# Side-chain swaps in a minibinder against a GNAT acetyltransferase

The target was a bacterial acetyltransferase of the GNAT family.

Target sequence: MIEEIAVAPLALDEAEAVAELARLIWHAHYPGIISVEQIDYMLRERYKPGLIRQTLARGDRWLVARAGDVLLGFAHGYALMDGDYKLDKLYVHPDYQRHGIGHLLMDLMAEHAHRHGSRRLVLRVNRHNAKAIAAYRKYGFEVLVPIVEDIGSGYVMDDYVMTKNLETA

Starting binder sequence: GPKKRANLTFSAELTDGSRLRVVIFPEVDADEPDEALEEEEREAERAAKRFLQRAVDGEDAKDDLDQ

Co-folded model of the target and the binder:
Amino acid sequence: MIEEIAVAPLALDEAEAVAELARLIWHAHYPGIISVEQIDYMLRERYKPGLIRQTLARGDRWLVARAGDVLLGFAHGYALMDGDYKLDKLYVHPDYQRHGIGHLLMDLMAEHAHRHGSRRLVLRVNRHNAKAIAAYRKYGFEVLVPIVEDIGSGYVMDDYVMTKNLETA
Amino acid sequence: GPKKRANLTFSAELTDGSRLRVVIFPEVDADEPDEALEEEEREAERAAKRFLQRAVDGEDAKDDLDQ
Repeated sequence: MIEEIAVAPLALDEAEAVAELARLIWHAHYPGIISVEQIDYMLRERYKPGLIRQTLARGDRWLVARAGDVLLGFAHGYALMDGDYKLDKLYVHPDYQRHGIGHLLMDLMAEHAHRHGSRRLVLRVNRHNAKAIAAYRKYGFEVLVPIVEDIGSGYVMDDYVMTKNLETA
Repeated sequence: GPKKRANLTFSAELTDGSRLRVVIFPEVDADEPDEALEEEEREAERAAKRFLQRAVDGEDAKDDLDQ
């Protein structure tokens, strides 16, 4: 039973732990939405520890949630031009989902974005990821526009862009 | 380096008598004013209290944000 959850900024030496957890999460969640080959391709492109450290060094916001030594989840975001804040990553360990951890991480990211002057959260979610879309709608996101991005090697990201206003609904 | 102070701890007693604790480590960039850390602490308090209230109310996060 989890009795204590700690949330902290990602330390530089935790980039490998994030990459490892991402691999576990993606293989548990994305089969049935994209192929295993696409999962492996995207994990290599998006979760290199050196890349994670580069985004930290440029000032992106990373949060991790832990119970003791167990990494429960993480979030990554950064400000865009024109008042938008990109929620680039929000992931929770499969064994610790439905404990409110994703909501906690999102609230902290949204408060941070608002304090730094952003007026709207923006995220992308695969159009076939029905559970995530429903959860984002419940949190207050709406679909803005579909987007298809060629990400190389014959793969696409077939997504919705979803947004949520930070001041009020 | 980043600006930070002591961590913040929030807790609540659940209906089964157990306690749930949330510990948050607020931190801001070194070039931000000291007032930014105070605001980060208030943000942490709001988020932690919402999380704990949902747990006390017995609201499972069935549609939790879990990618």

All structures and outcomes here were predicted by computation, not measured.

## Round 1: Val23His

Val23, in the binder's second strand, lay against target Glu4 and Ala6 and formed backbone hydrogen bonds with target Ile5 and Val7. The binder with Val23His was a stronger predicted hit than the start and became the current lead.

Histidine kept those contacts and added a hydrogen bond to target Glu4, while binder Arg21 lost its salt bridge to that residue. A longer, polar side chain may suit this position, though the new bond need not have been the cause.

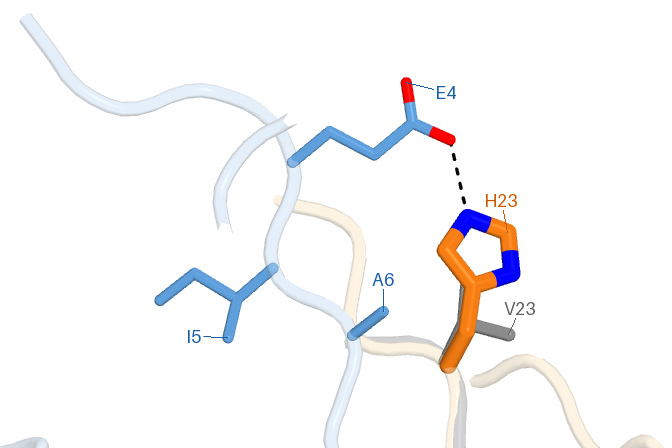
Val23His beside target Glu4, Ile5 and Ala6, with the old side chain gray, the new one orange and target residues blue. The close-ups each come from a single predicted structure, whose polar contacts are dashed; the text follows the consensus of the predictions, so the two can differ.

## Round 2: Arg46Tyr

Arg46, on the binder's helix, formed a salt bridge with target Glu111. Here Arg46Tyr kept predicted binding steady, and the current lead stayed unchanged.

Tyrosine still rested against Glu111 without pairing charges. The salt bridge may have been dispensable, or offset by new hydrogen bonds elsewhere, such as that from binder Arg50 to target His103.

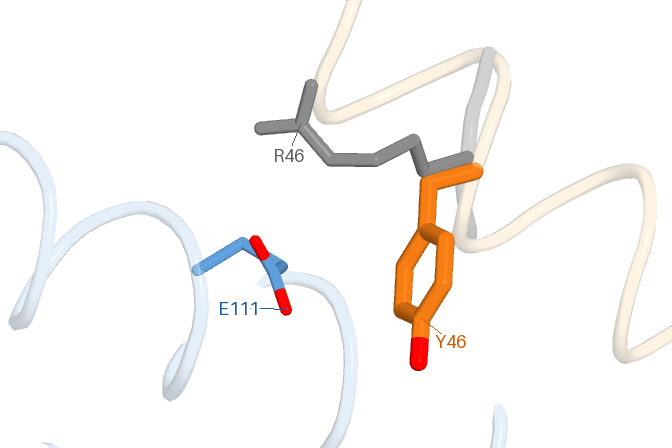
Arg46Tyr with target Glu111.

## Round 3: Glu43Ile

Binder Glu43, also on the helix, touched target Glu111 and made a salt bridge with target Arg115. The Glu43Ile variant was expected to bind more tightly than the current lead, and replaced it.

Isoleucine gave up the bridge but stayed in contact with both residues. Charged side chains have nonpolar stems, and isoleucine probably suited these while removing a negative charge from beside Glu111.

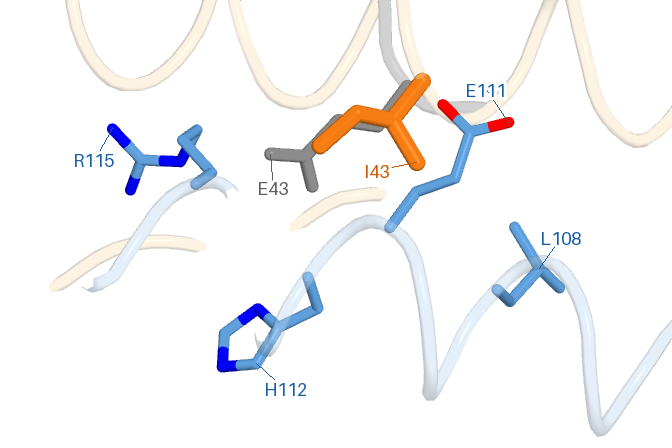
Glu43Ile among target Leu108, Glu111, His112 and Arg115.

## Round 4: Glu39Gln

A helical turn away, binder Glu39 also paired its charge with target Arg115. With Glu39Gln, the binder was predicted to be a hit comparable to the current lead, and the swap was not kept.

Glutamine remained against Arg115 and hydrogen-bonded to it. A neutral polar partner apparently served as well as a charged one.

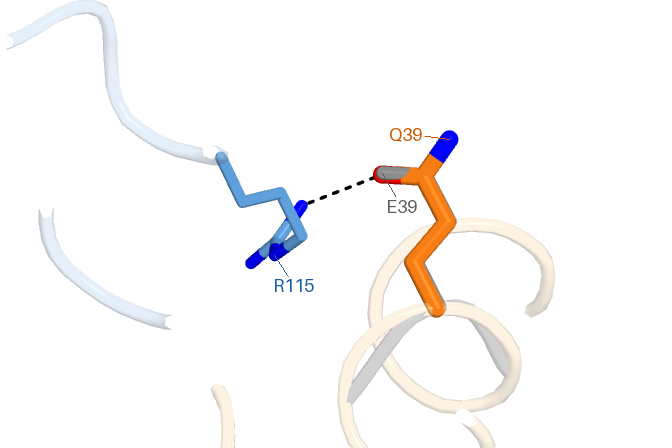
Glu39Gln with target Arg115.

## Round 5: Ala61Asp

Ala61, in the binder's C-terminal loop, only grazed target Arg98 and Gly100. Ala61Asp left modelled binding about where it was, so alanine stayed.

Aspartate made only marginal contact with Arg98 and formed no salt bridge. An opposite charge nearby probably offers little unless the geometry lets the groups meet.

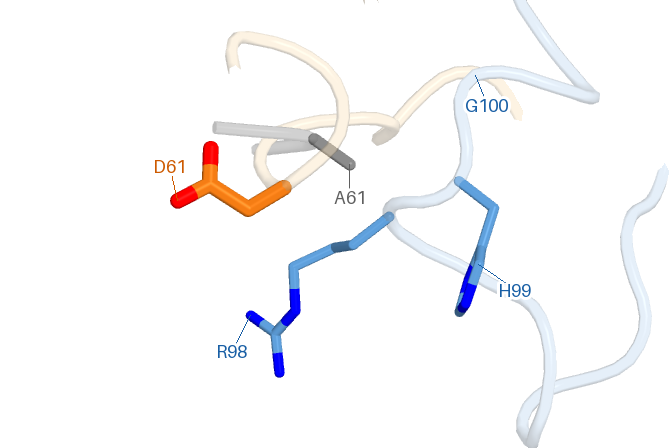
Ala61Asp near target Arg98, His99 and Gly100.

## Round 6: Asp60Leu

Binder Asp60, in the same loop, scarcely reached target Arg98. The Asp60Leu variant was predicted to hold the target more tightly than the current lead and was carried forward.

Leucine settled against target His99 and Gly100. New hydrogen bonds also linked the backbone of binder Lys62 to target Lys138, and binder Asp63 to the backbone of target His103. A nonpolar side chain resting on the target's loop may have helped seat this whole stretch.

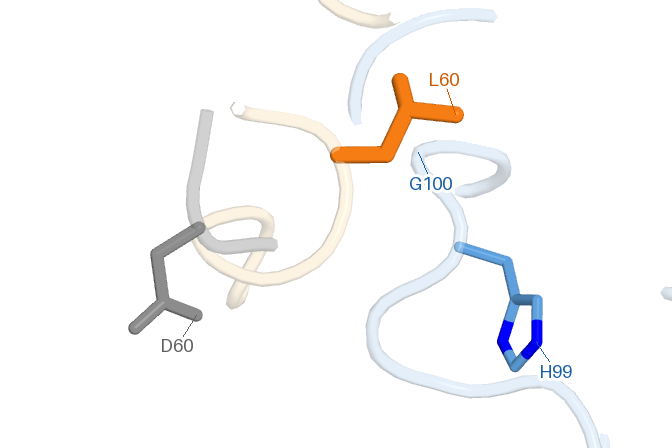
Asp60Leu beside target His99 and Gly100, with the old binder laid onto the new pose.

## Round 7: Phe51Val

From the binder's helix, Phe51 reached target Ile5, Gly100 and Leu104. The binder carrying Phe51Val was a weaker computed hit than the current lead, and the swap was dropped.

Valine reached only Leu104, and binder Leu60 lost its contact with target Gly100. The short side chain probably could not fill the nonpolar space between the target's strand and helix.

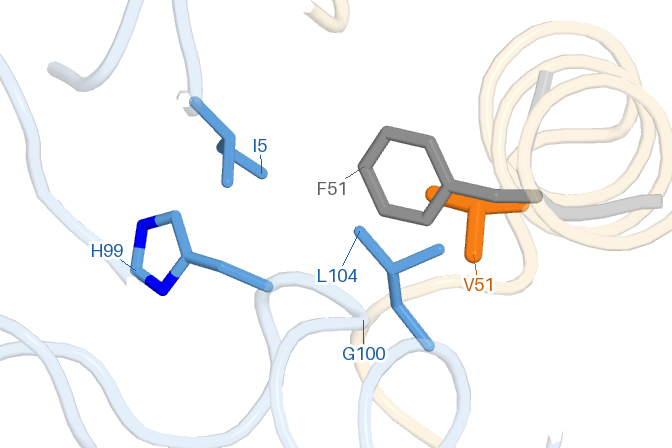
Phe51Val among target Ile5, His99, Gly100 and Leu104.

## Round 8: His23Glu

Binder His23 touched target Glu4 and Ala6 and hydrogen-bonded to the former. Here His23Glu held predicted binding level, and histidine was retained.

Glutamate preserved the backbone pairing and the Ala6 contact but let go of Glu4, which regained its salt bridge with binder Arg21. That exchange may have compensated, suggesting that histidine's hydrogen bond was not essential.

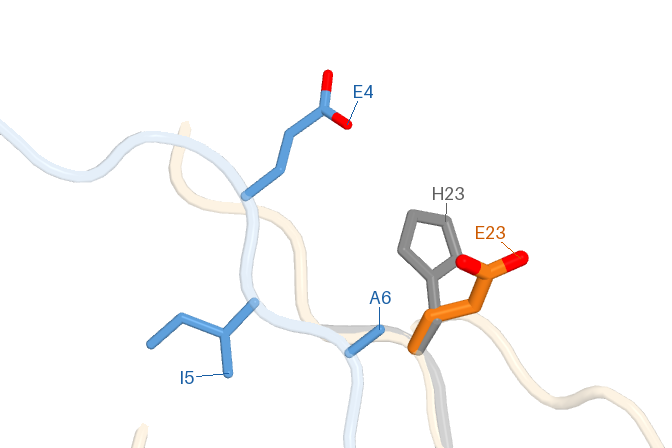
His23Glu beside target Glu4, Ile5 and Ala6.

## Round 9: Leu65Phe

Leu65, near the end of the binder's C-terminal loop, nestled among target Gly102, His103, Met106, Ala135, Tyr136 and Tyr139. The Leu65Phe variant was expected to bind about as well as the current lead and was set aside.

Phenylalanine kept these neighbors and also reached target Leu90, but binder Lys62 and Asp63 lost hydrogen bonds. The largely nonpolar pocket seemed to accept a ring, perhaps at some cost to the adjoining loop.

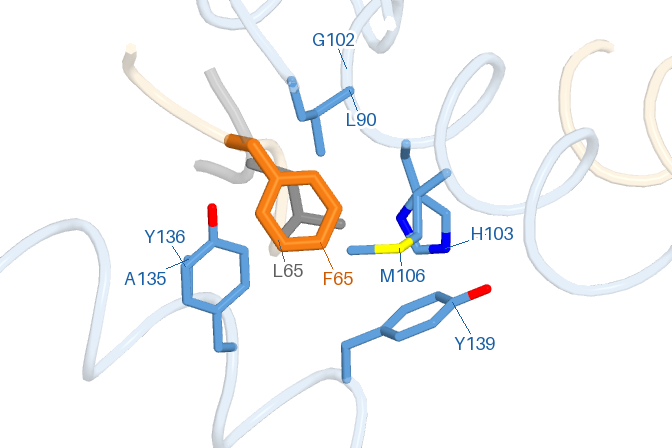
Leu65Phe among target Leu90, Met106, Ala135, Tyr136 and Tyr139.

## Round 10: Ala48Ile

Ala48, on the binder's helix, made glancing contact with target Leu104. Ala48Ile gave a weaker predicted hit than the current lead and was discarded.

Isoleucine still hardly met Leu104. Among other shifts, target Ile5 lost contact with binder Phe51 and gained it with binder Leu20. The bulkier, beta-branched residue may have disturbed the helix or its packing, though its own target contacts did not explain the result.

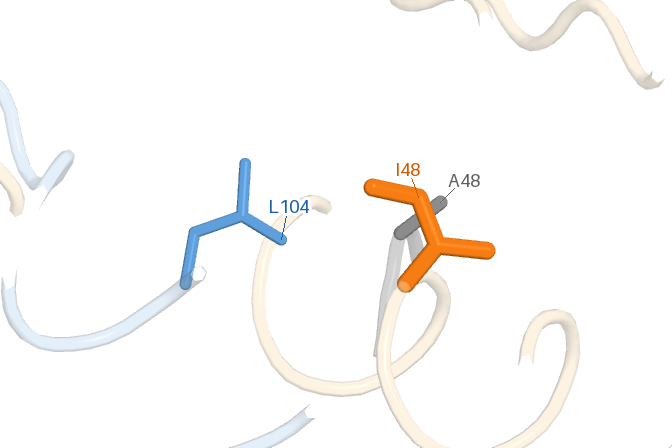
Ala48Ile near target Leu104.

## Round 11: Asp63Ser

Asp63, in the binder's loop, lay against target Gly100, Gly102 and His103 and hydrogen-bonded to the backbone of target Ile101, Gly102 and His103. Asp63Ser made little difference to computed binding and was not adopted.

Serine lost those bonds, only brushing target Arg98 and His103. Meanwhile, binder Gln67 gained contact with target Tyr91 and hydrogen bonds to target Val92 and Asn129. Aspartate generally suits the start of a helix like this one, but a rearranged tail may have covered its loss.

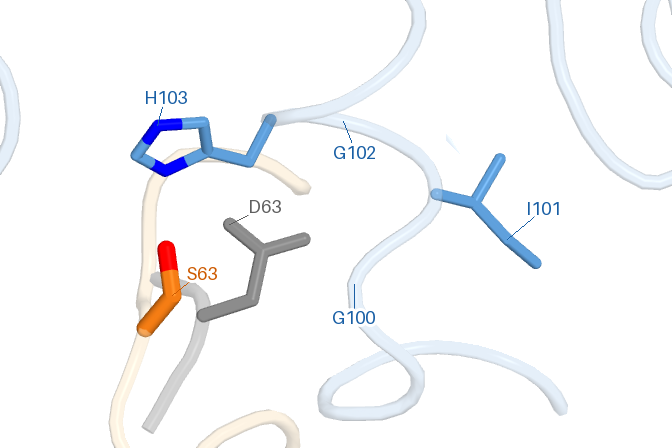
Asp63Ser beside target Gly100, Ile101, Gly102 and His103.

## Round 12: Leu65Val

Binder Leu65 occupied the pocket around target Met106, Tyr136 and Tyr139. The Leu65Val variant was predicted to bind about as tightly as the current lead, which kept its leucine.

Valine touched target Leu90, His103 and both tyrosines but lost Gly102, Met106 and Ala135. Binder Asp63 exchanged some backbone contacts for a salt bridge with target Lys138. The loop seemed able to adjust to nonpolar residues of different sizes.

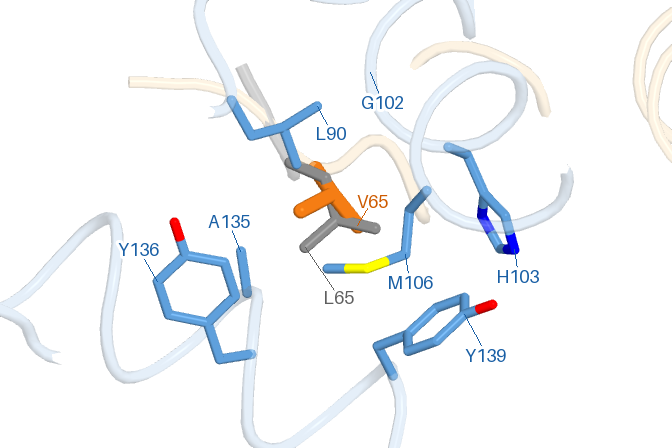
Leu65Val among target Leu90, His103, Met106, Tyr136 and Tyr139.

## Round 13: Ala61Glu

In the current lead, the backbone of binder Ala61 hydrogen-bonded to target Arg98. Here Ala61Glu kept modelled binding steady and was not carried forward.

Glutamate made the same bond and added nothing. Since the contact ran through the backbone, the side chain probably mattered little, consistent with the earlier aspartate.

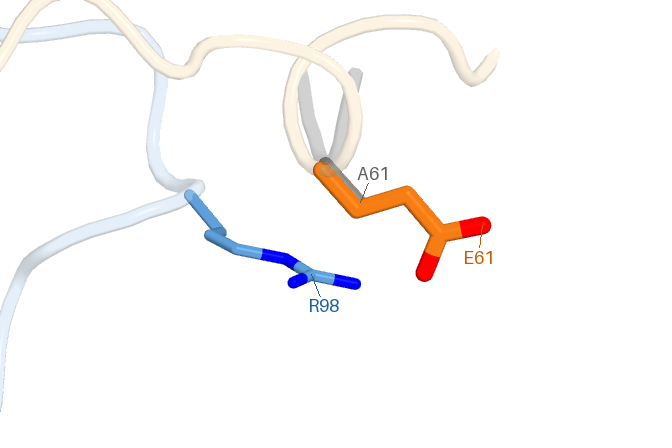
Ala61Glu with target Arg98.

## Round 14: His23Arg

Binder His23 rested on target Ala6 and shared a hydrogen bond with target Glu4. The His23Arg variant was expected to match the current lead in binding, so histidine remained.

Arginine kept the strand pairing, and both it and binder Arg21 formed salt bridges with Glu4. With histidine, glutamate and arginine faring alike, length or polarity seemed more important here than charge.

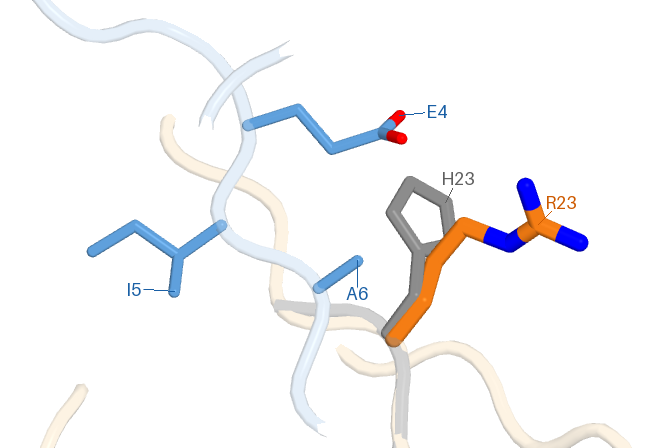
His23Arg beside target Glu4, Ile5 and Ala6.

## Round 15: Leu20Asn

Leu20, in the binder's second strand, leaned on target Glu3. The binder with Leu20Asn was a predicted hit on a par with the current lead, and the swap was left out.

Asparagine only skimmed target Ile2 and Glu3, suggesting that leucine's contact had contributed little.

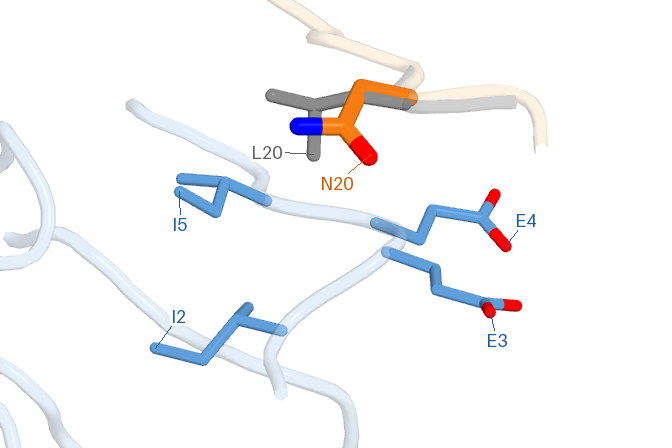
Leu20Asn near target Ile2, Glu3, Glu4 and Ile5.

## Round 16: Leu20Phe

The same binder leucine, resting on target Glu3, was next swapped for phenylalanine. Leu20Phe left predicted binding essentially unchanged, and the current lead stood.

The ring spread across target Ile2, Glu3 and Ile5, and binder Ser18 gained a hydrogen bond to target Glu3. Neither more nor less contact changed the outcome, so this position was probably peripheral.

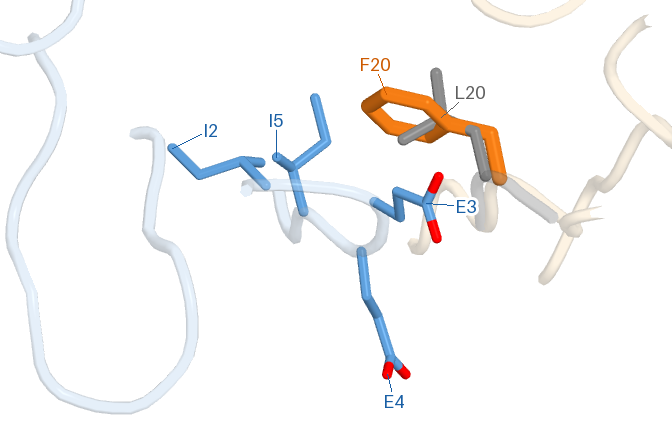
Leu20Phe near target Ile2, Glu3, Glu4 and Ile5.

## Round 17: Phe51Tyr

The ring of binder Phe51 spanned target Ile5, Gly100 and Leu104. The Phe51Tyr variant was expected to bind about as well as the current lead and was not taken up.

Tyrosine preserved those contacts and added a hydrogen bond to the backbone of target His99. Set beside valine, this suggested that the ring's reach was what counted. The new bond may only have repaid the cost of taking a hydroxyl out of water.

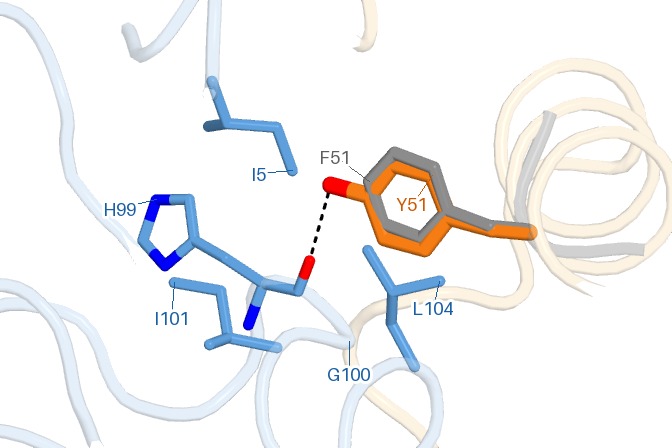
Phe51Tyr among target Ile5, His99, Gly100, Ile101 and Leu104.

## What the target wants from a binder

The best design overall carried Val23His/Glu43Ile/Asp60Leu. It ranked far above the start, and its interface was predicted with confidence.

Final binder sequence: GPKKRANLTFSAELTDGSRLRVHIFPEVDADEPDEALEEEERIAERAAKRFLQRAVDGELAKDDLDQ

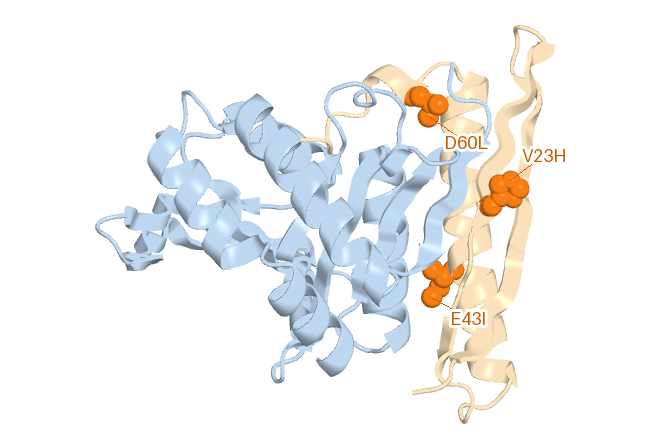
The whole final complex, with the target pale blue, the binder pale orange and the side chains that differ from the start as orange spheres.

The predictions favored a binder that engaged the target with a strand, a helix and a loop. Binder Arg21, His23 and Phe25 paired through their backbones with target Glu3, Ile5 and Val7. At binder position 23, histidine outranked valine, and longer polar residues of either charge matched histidine.

On the binder's helix, the predictions favored an aromatic ring at position 51, spanning target Ile5, Gly100 and Leu104, along with nonpolar isoleucine at 43 against target Glu111 and Arg115, and small alanine at 48. Binder Arg46, Arg50 and Arg54 supplied salt bridges to the acidic patch of target Asp107 and Glu111, though Arg46 was replaceable and the others went untested.

In the binder's loop, leucine was favored over aspartate at position 60, against target His99 and Gly100. Binder position 65 accepted valine, leucine or phenylalanine beside target Tyr136 and Tyr139. Across the binder, positions 20, 39, 61 and 63 tolerated the swaps tried.

The predictions argued against shrinking binder position 51 to valine, enlarging 48 to isoleucine, or leaving the original acidic residues at 43 and 60. They also gave no reason to prefer a swap merely because it added a hydrogen bond or salt bridge.